# Changes to a nanobody against a bacterial polymerase beta nucleotidyltransferase domain-containing protein

Target sequence: MLQLREQDRHTLQATLARFPEVRRAWVFGSRAAGRARRASDIDLAIEAPALAPARWHDLIEALEQAPVIYRLDVIHLDTLDDPVLKQAILHNRTPL

Starting nanobody, numbered sequentially like the target: EVQLVESGGGLVQAGGSLRLSCVASGIDFDADKMAWYRQPPGNERDWVATIDGDLTFYADSVKGRFTVSRDNAKNTLYLQMNSLEPEDTATYYCWDSDNYIWGQGTLVTVSS

Computed backbone of the complex, before any changes:
């Protein structure tokens, strides 16, 4: 069900691995549901309950510099303040 | 009390091979996301490899030379390191992402 190029998956995993605070990374939205179009954004939910706000900024900066041509839409799952969206992600997500 | 204990480090000549082991106790890790990191002397800890279920991922610097695997019956994670280079010299650490636990490290020294 995960619609992501192997190269992009590897690049994202390598980038996130610089941050051991990341417990899990999830893909959600159209790419997790198998409905992605060619230009679809990559929606990421990051599970990192111990990640400090300053480290979150560093993680976002690292992802922005990663050589992935698609736009990344990144959410810190543990601090997400929208319960409807959080439940939608938890229901329809795939491990990165 | 969950512990990860690495072993198998040592001195090896460039071009040689070495197999590291990480034994978990106090948990069954067969569903856990596990990884190897290394810290070269005087440097920060760098990611080496990750195993998550059947999926494996490698840092570019080790891809094709290193293989991460696990034996769930023995509760053991492995890192097979081939074609070792002096730049691979580091303390190697086992990491359990789900339990947030580091091992204590095992030193690998690659001499020319």

All structures and binding effects here come from computation rather than measurement.

## A31->D + D52->I + Y100->K

Predicted binding after A31->D + D52->I + Y100->K was much weaker. Binder D52 had formed a salt bridge with target R24, which the A31 backbone also hydrogen-bonded, while binder Y100 lay against target E21, R23 and A50. Lysine beside R23 may have been repelled, but the variant could not be placed reliably. The starting design remained the baseline.

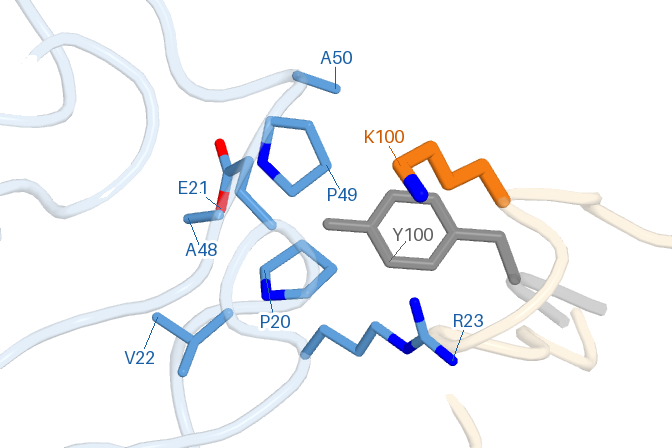
Y100->K near target E21, R23 and A50, with the old side chain gray, the new one orange and target residues blue. Throughout, dashed lines are the polar contacts of just the one model drawn; the text counts only contacts that most of the models share.

## D52->W + S97->Q + D98->Q

As a result of D52->W + S97->Q + D98->Q, much predicted affinity was lost. Both binder aspartates had paired with target R24, whereas S97 only grazed the target. No dependable complex emerged, perhaps because neither acidic partner for R24 survived.

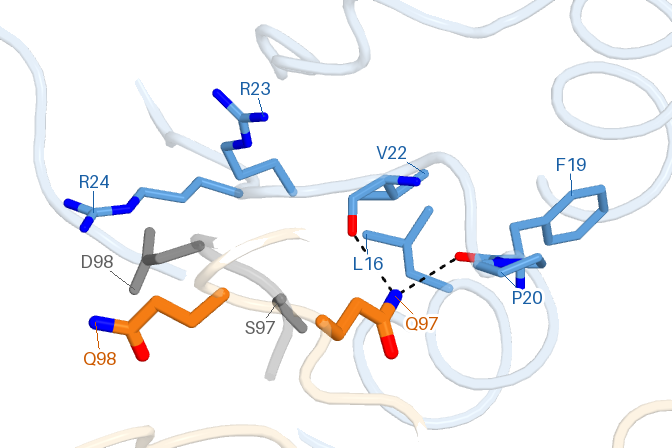
S97->Q and D98->Q near target V22, R23 and R24.

## D52->V + S97->Y + D98->E

Introduced into this binder, D52->V + S97->Y + D98->E was a predicted improvement. V52 gave up its salt bridge, but the longer E98 paired with both target R23 and R24. Y97 rested on target P20 and hydrogen-bonded the A17 backbone, which binder Y37 released. Binder K33 also gained a bond to the target V22 backbone.

One well-placed acid apparently sufficed alongside the new tyrosine, although no change could be credited alone. All three entered the baseline.

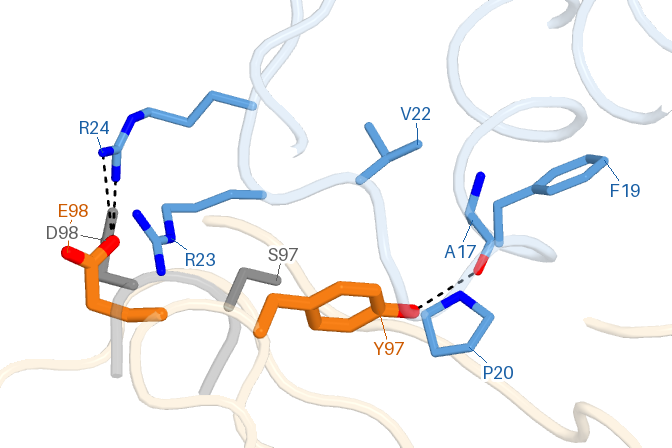
S97->Y and D98->E near target A17, P20, R23 and R24.

## D32->Y + K33->R + Y100->Q

The thing to know about D32->Y + K33->R + Y100->Q is that it strengthened the modelled interaction. Y32 hydrogen-bonded target R9, where aspartate had made no lasting contact. R33 bonded to the target backbone at both V22 and R23, plausibly because arginine offers more hydrogen-bond donors than lysine.

Q100 stayed against target E21 and R23, left P49 and A50, and moved its hydrogen bond from the E21 backbone to that of P20. These changes were carried forward together.

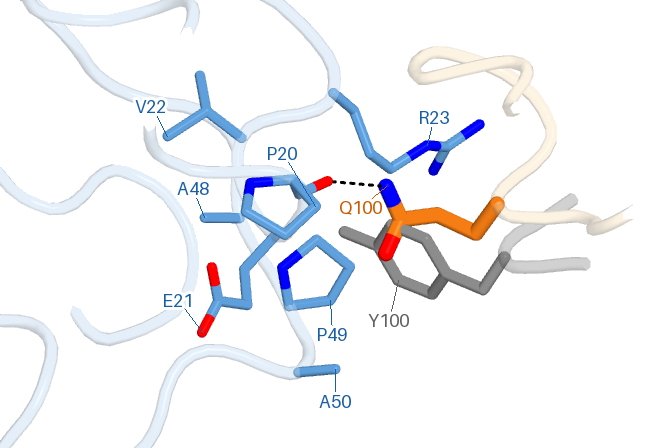
Y100->Q near target P20, E21 and R23.

## L55->I + W95->P

The L55->I + W95->P variant showed greatly reduced predicted binding and no trustworthy pose. Binder L55 had touched target H10, and W95 had covered target P20 and hydrogen-bonded its backbone. Proline lacks tryptophan's broad ring and its donor, and may also have distorted the binder's strand.

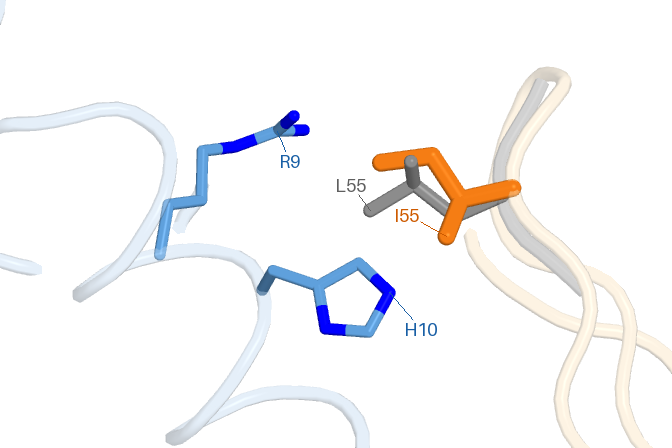
L55->I near target R9 and H10, with the variant overlaid on the baseline pose.

## V52->H + Y97->W + Q100->H

V52->H + Y97->W + Q100->H seemed to hurt predicted binding badly. V52 had been peripheral, but binder Y97 and Q100 had bonded to the target backbone at A17 and P20. The new rings would place their donors differently, a possible reason why no reliable pose emerged.

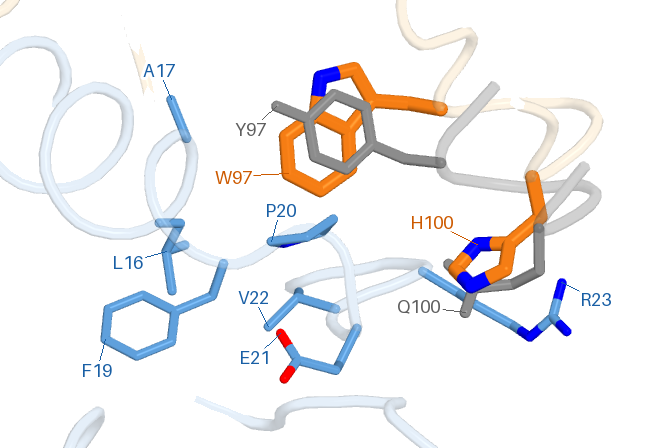
Y97->W and Q100->H near target A17, P20 and E21.

## Y32->Q + F57->Y + Y97->F

Modelled binding after Y32->Q + F57->Y + Y97->F was far weaker. Y57 preserved the contacts with target H10, Q13 and A14, while Q32 lost the bond to target R9. F97 still sat on target P20 but, lacking a hydroxyl, no longer bonded to A17. This suggests that a ring alone was insufficient, though the loss at position 32 could also have mattered.

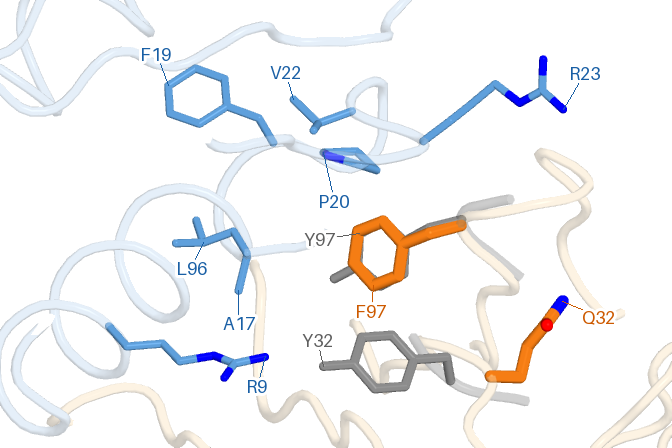
Y97->F and Y32->Q near target R9, A17 and P20.

## Y97->S + E98->D + Q100->A

With Y97->S + E98->D + Q100->A, computed affinity fell steeply and the pose became uncertain. All three binder side chains shrank, probably leaving target P20 less covered and the acid with less reach toward R24. Alanine also could not supply Q100's side-chain hydrogen bond.

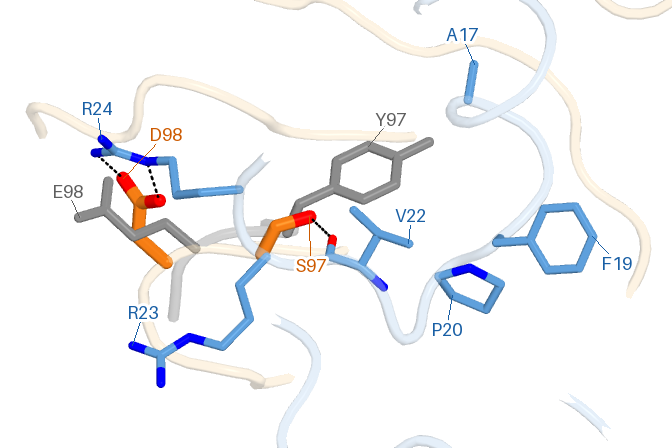
Y97->S and E98->D near target A17, P20 and R24.

## R33->K + Y97->N

R33->K + Y97->N was a major setback for predicted binding, with no credible pose. Lysine had served at binder position 33 before, though it bonded only to target V22. Asparagine was probably too short to replace tyrosine across target A17 and P20.

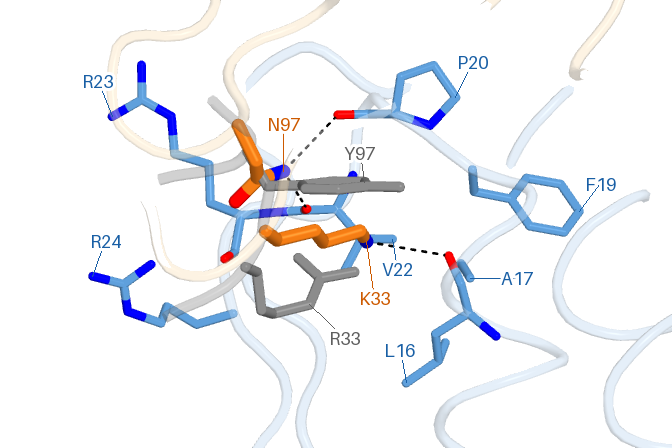
Y97->N and R33->K near target A17, P20, V22 and R23.

## D54->E + T56->G

D54->E + T56->G strengthened the predicted interaction and joined the baseline. Neither binder position held a steady target contact before or after, so contacts did not explain the gain. Glycine may have let the CDR2 loop settle more comfortably, but that is conjecture.

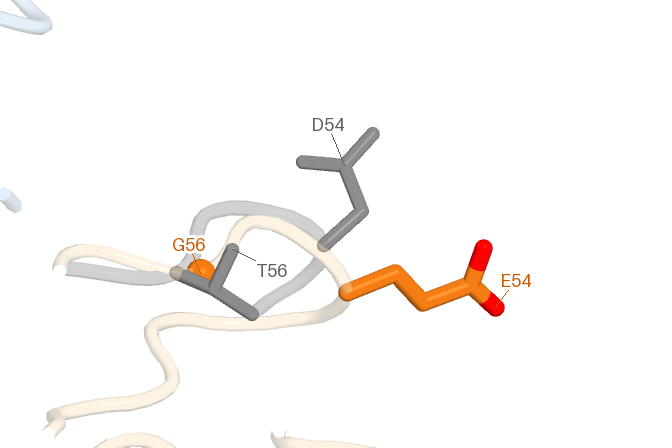
D54->E and T56->G, with no target residue close enough to draw.

## L55->I + Y97->T + E98->D

The L55->I + Y97->T + E98->D variant showed sharply reduced binding in the prediction. I55 lost target H10, T97 left target A17 and P20 for R23, and binder R33 lost its bond to the R23 backbone. D98 still paired with target R24, so keeping that salt bridge was apparently not enough.

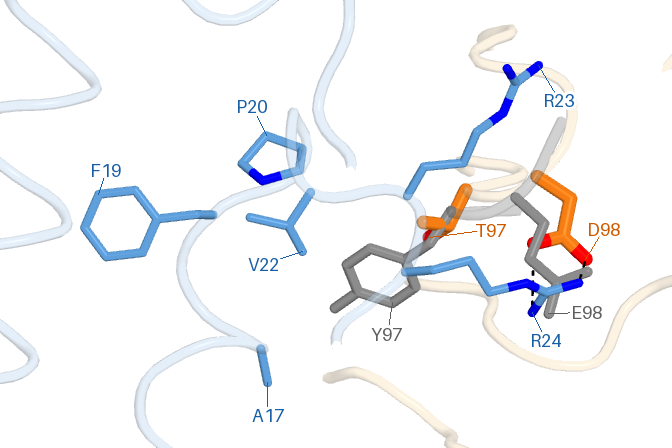
Y97->T and E98->D near target A17, P20, R23 and R24.

## Y32->I + L55->P + Y97->W

Y32->I + L55->P + Y97->W appeared very harmful to predicted binding. In this baseline, binder Y32 rested against target L96, and L55 against H10. The replacements may have disturbed both contacts while tryptophan removed the hydroxyl serving target A17, but the pose was too uncertain to tell.

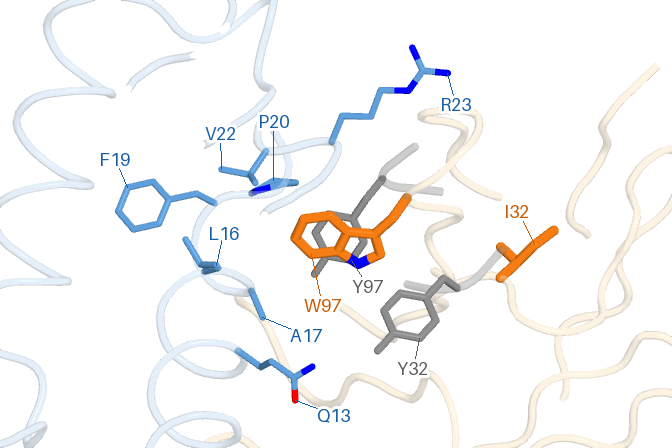
Y97->W and Y32->I near target Q13, A17 and P20.

## Y32->V + Y97->Q + E98->Y

Binding after Y32->V + Y97->Q + E98->Y was predicted to be much weaker, without a dependable pose. The binder gave up the rings that had met target L96 and P20. A tyrosine at 98 presumably could not compensate, having no negative charge for target R24.

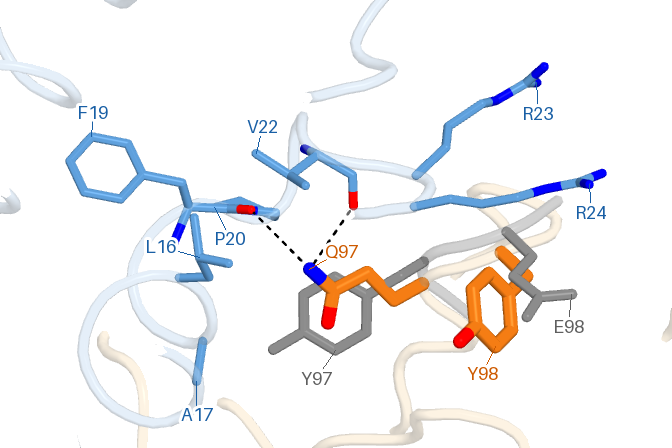
Y97->Q and E98->Y near target P20, R23 and R24.

## R33->M + W95->V

R33->M + W95->V cost a great deal of predicted affinity. M33 touched target L16 but could not reproduce arginine's bonds to the V22 and R23 backbone, and the small V95 lost target P20. Binder W47 and T50 gained bonds to the target A17 backbone, which apparently did not make up the loss.

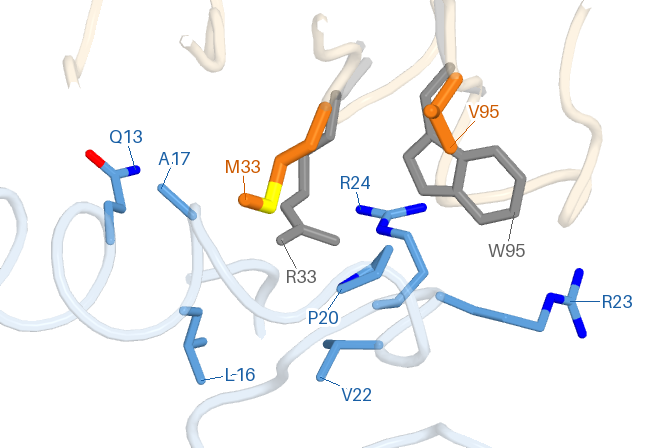
R33->M and W95->V near target L16, P20, V22 and R23.

## R33->Y + T50->I + E98->W

In this binder, R33->Y + T50->I + E98->W was a large predicted setback. R33 and E98 had gripped the target's V22 to R24 stretch, while T50 touched A17. Bulky rings probably suited that polar site poorly, though no reliable pose was available to show it.

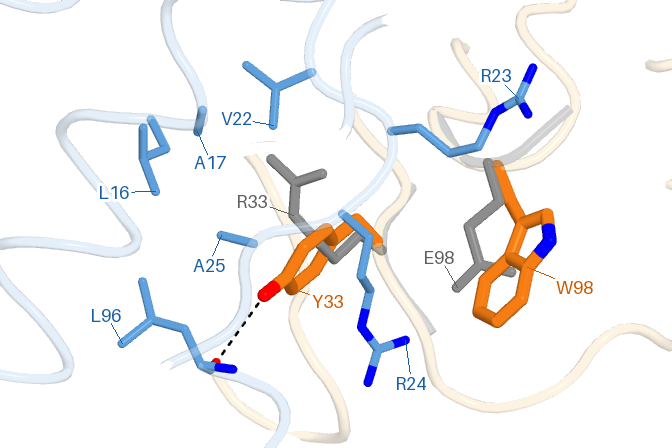
R33->Y and E98->W near target V22, R23 and R24.

## F57->S + Y97->S + E98->S

F57->S + Y97->S + E98->S weakened the modelled interaction, and the binder shifted. It lost the salt bridge to target R24, the Y97 contacts with A17 and P20, and the F57 contacts with H10 and A14. S57 hydrogen-bonded target R9, S97 bonded to the R23 backbone, and binder R33 turned to target Q13 and L96. These new polar contacts seemingly repaid only part of the loss.

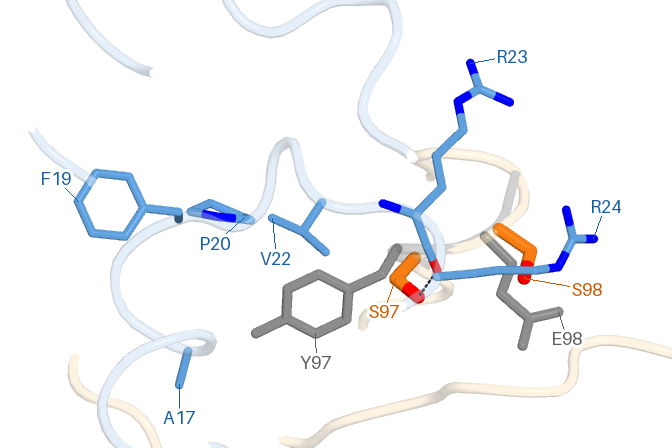
Y97->S and E98->S near target A17, P20, R23 and R24.

## T50->K + F57->I

The T50->K + F57->I variant showed far poorer predicted binding and could not be positioned with confidence. Both binder residues had faced the target helix, T50 at A17 and F57 at H10, Q13 and A14. A long, charged lysine may have fitted badly against alanine, and isoleucine offered less flat surface than phenylalanine.

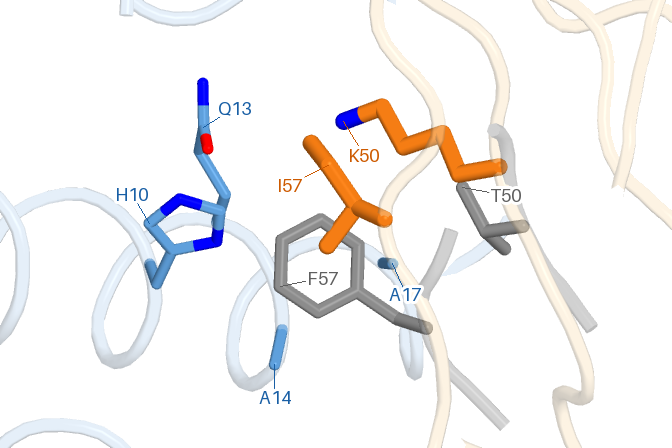
F57->I and T50->K near target H10, Q13, A14 and A17.

## V52->A + E98->M + Q100->S

V52->A + E98->M + Q100->S looked severely damaging to predicted binding. M98 still lay against target R24 but formed no salt bridge. S100 lost target P20 and E21 and only brushed R23, while A52 gave up marginal contacts. Charge at 98 and reach at 100 were the likelier losses.

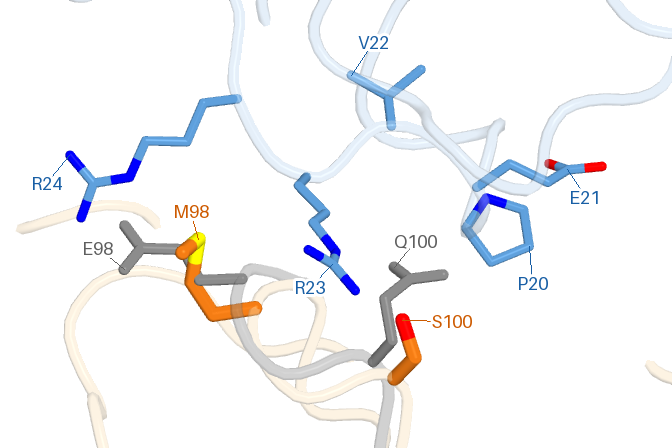
E98->M and Q100->S near target P20, E21, R23 and R24.

## Y97->L + E98->R

Computed binding after Y97->L + E98->R was far weaker, with no convincing pose. Leucine lacked the hydroxyl that had bonded to target A17, and arginine put a positive charge where target R23 and R24 would be expected to repel it.

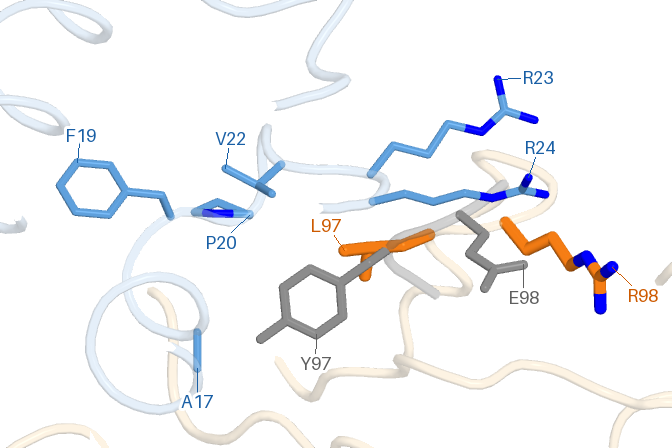
Y97->L and E98->R near target A17, P20, R23 and R24.

## What this target wants from a binder

The best design carried D32->Y + K33->R + D52->V + D54->E + T56->G + S97->Y + D98->E + Y100->Q. It was predicted to bind far better than the start, with a confidently modelled interface.

Final sequence: EVQLVESGGGLVQAGGSLRLSCVASGIDFDAYRMAWYRQPPGNERDWVATIVGELGFYADSVKGRFTVSRDNAKNTLYLQMNSLEPEDTATYYCWDYENQIWGQGTLVTVSS

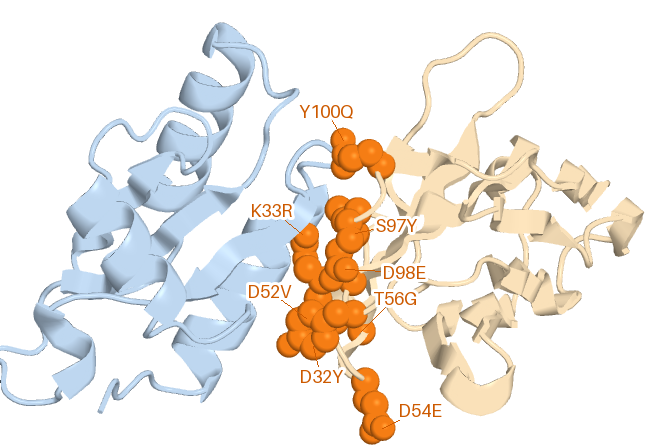
The whole final complex, with the target pale blue, the binder pale orange and side chains that differ from the start as orange spheres.

The predictions favor aromatic cover for target P20 from binder Y37, W95 and Y97, together with hydrogen bonds to the target backbone. Those came from Y97 to target A17, from W95 and Q100 to P20, and from R33 to V22 and R23. They also favor an acid at binder position 98, glutamate in the best design, facing target R24.

Along the target helix, the favored arrangement has binder L55 and F57 against H10, and W47 and T50 against A17, with Y32 reaching target L96 nearby. Binder positions 52, 54 and 56 needed little or no direct contact.

The predictions argue against replacing Y97, even with another aromatic, removing or reversing the charge at 98, shrinking W95 or Q100, and giving up R33's donors. Because every variant combined changes, each of these preferences remains an inference.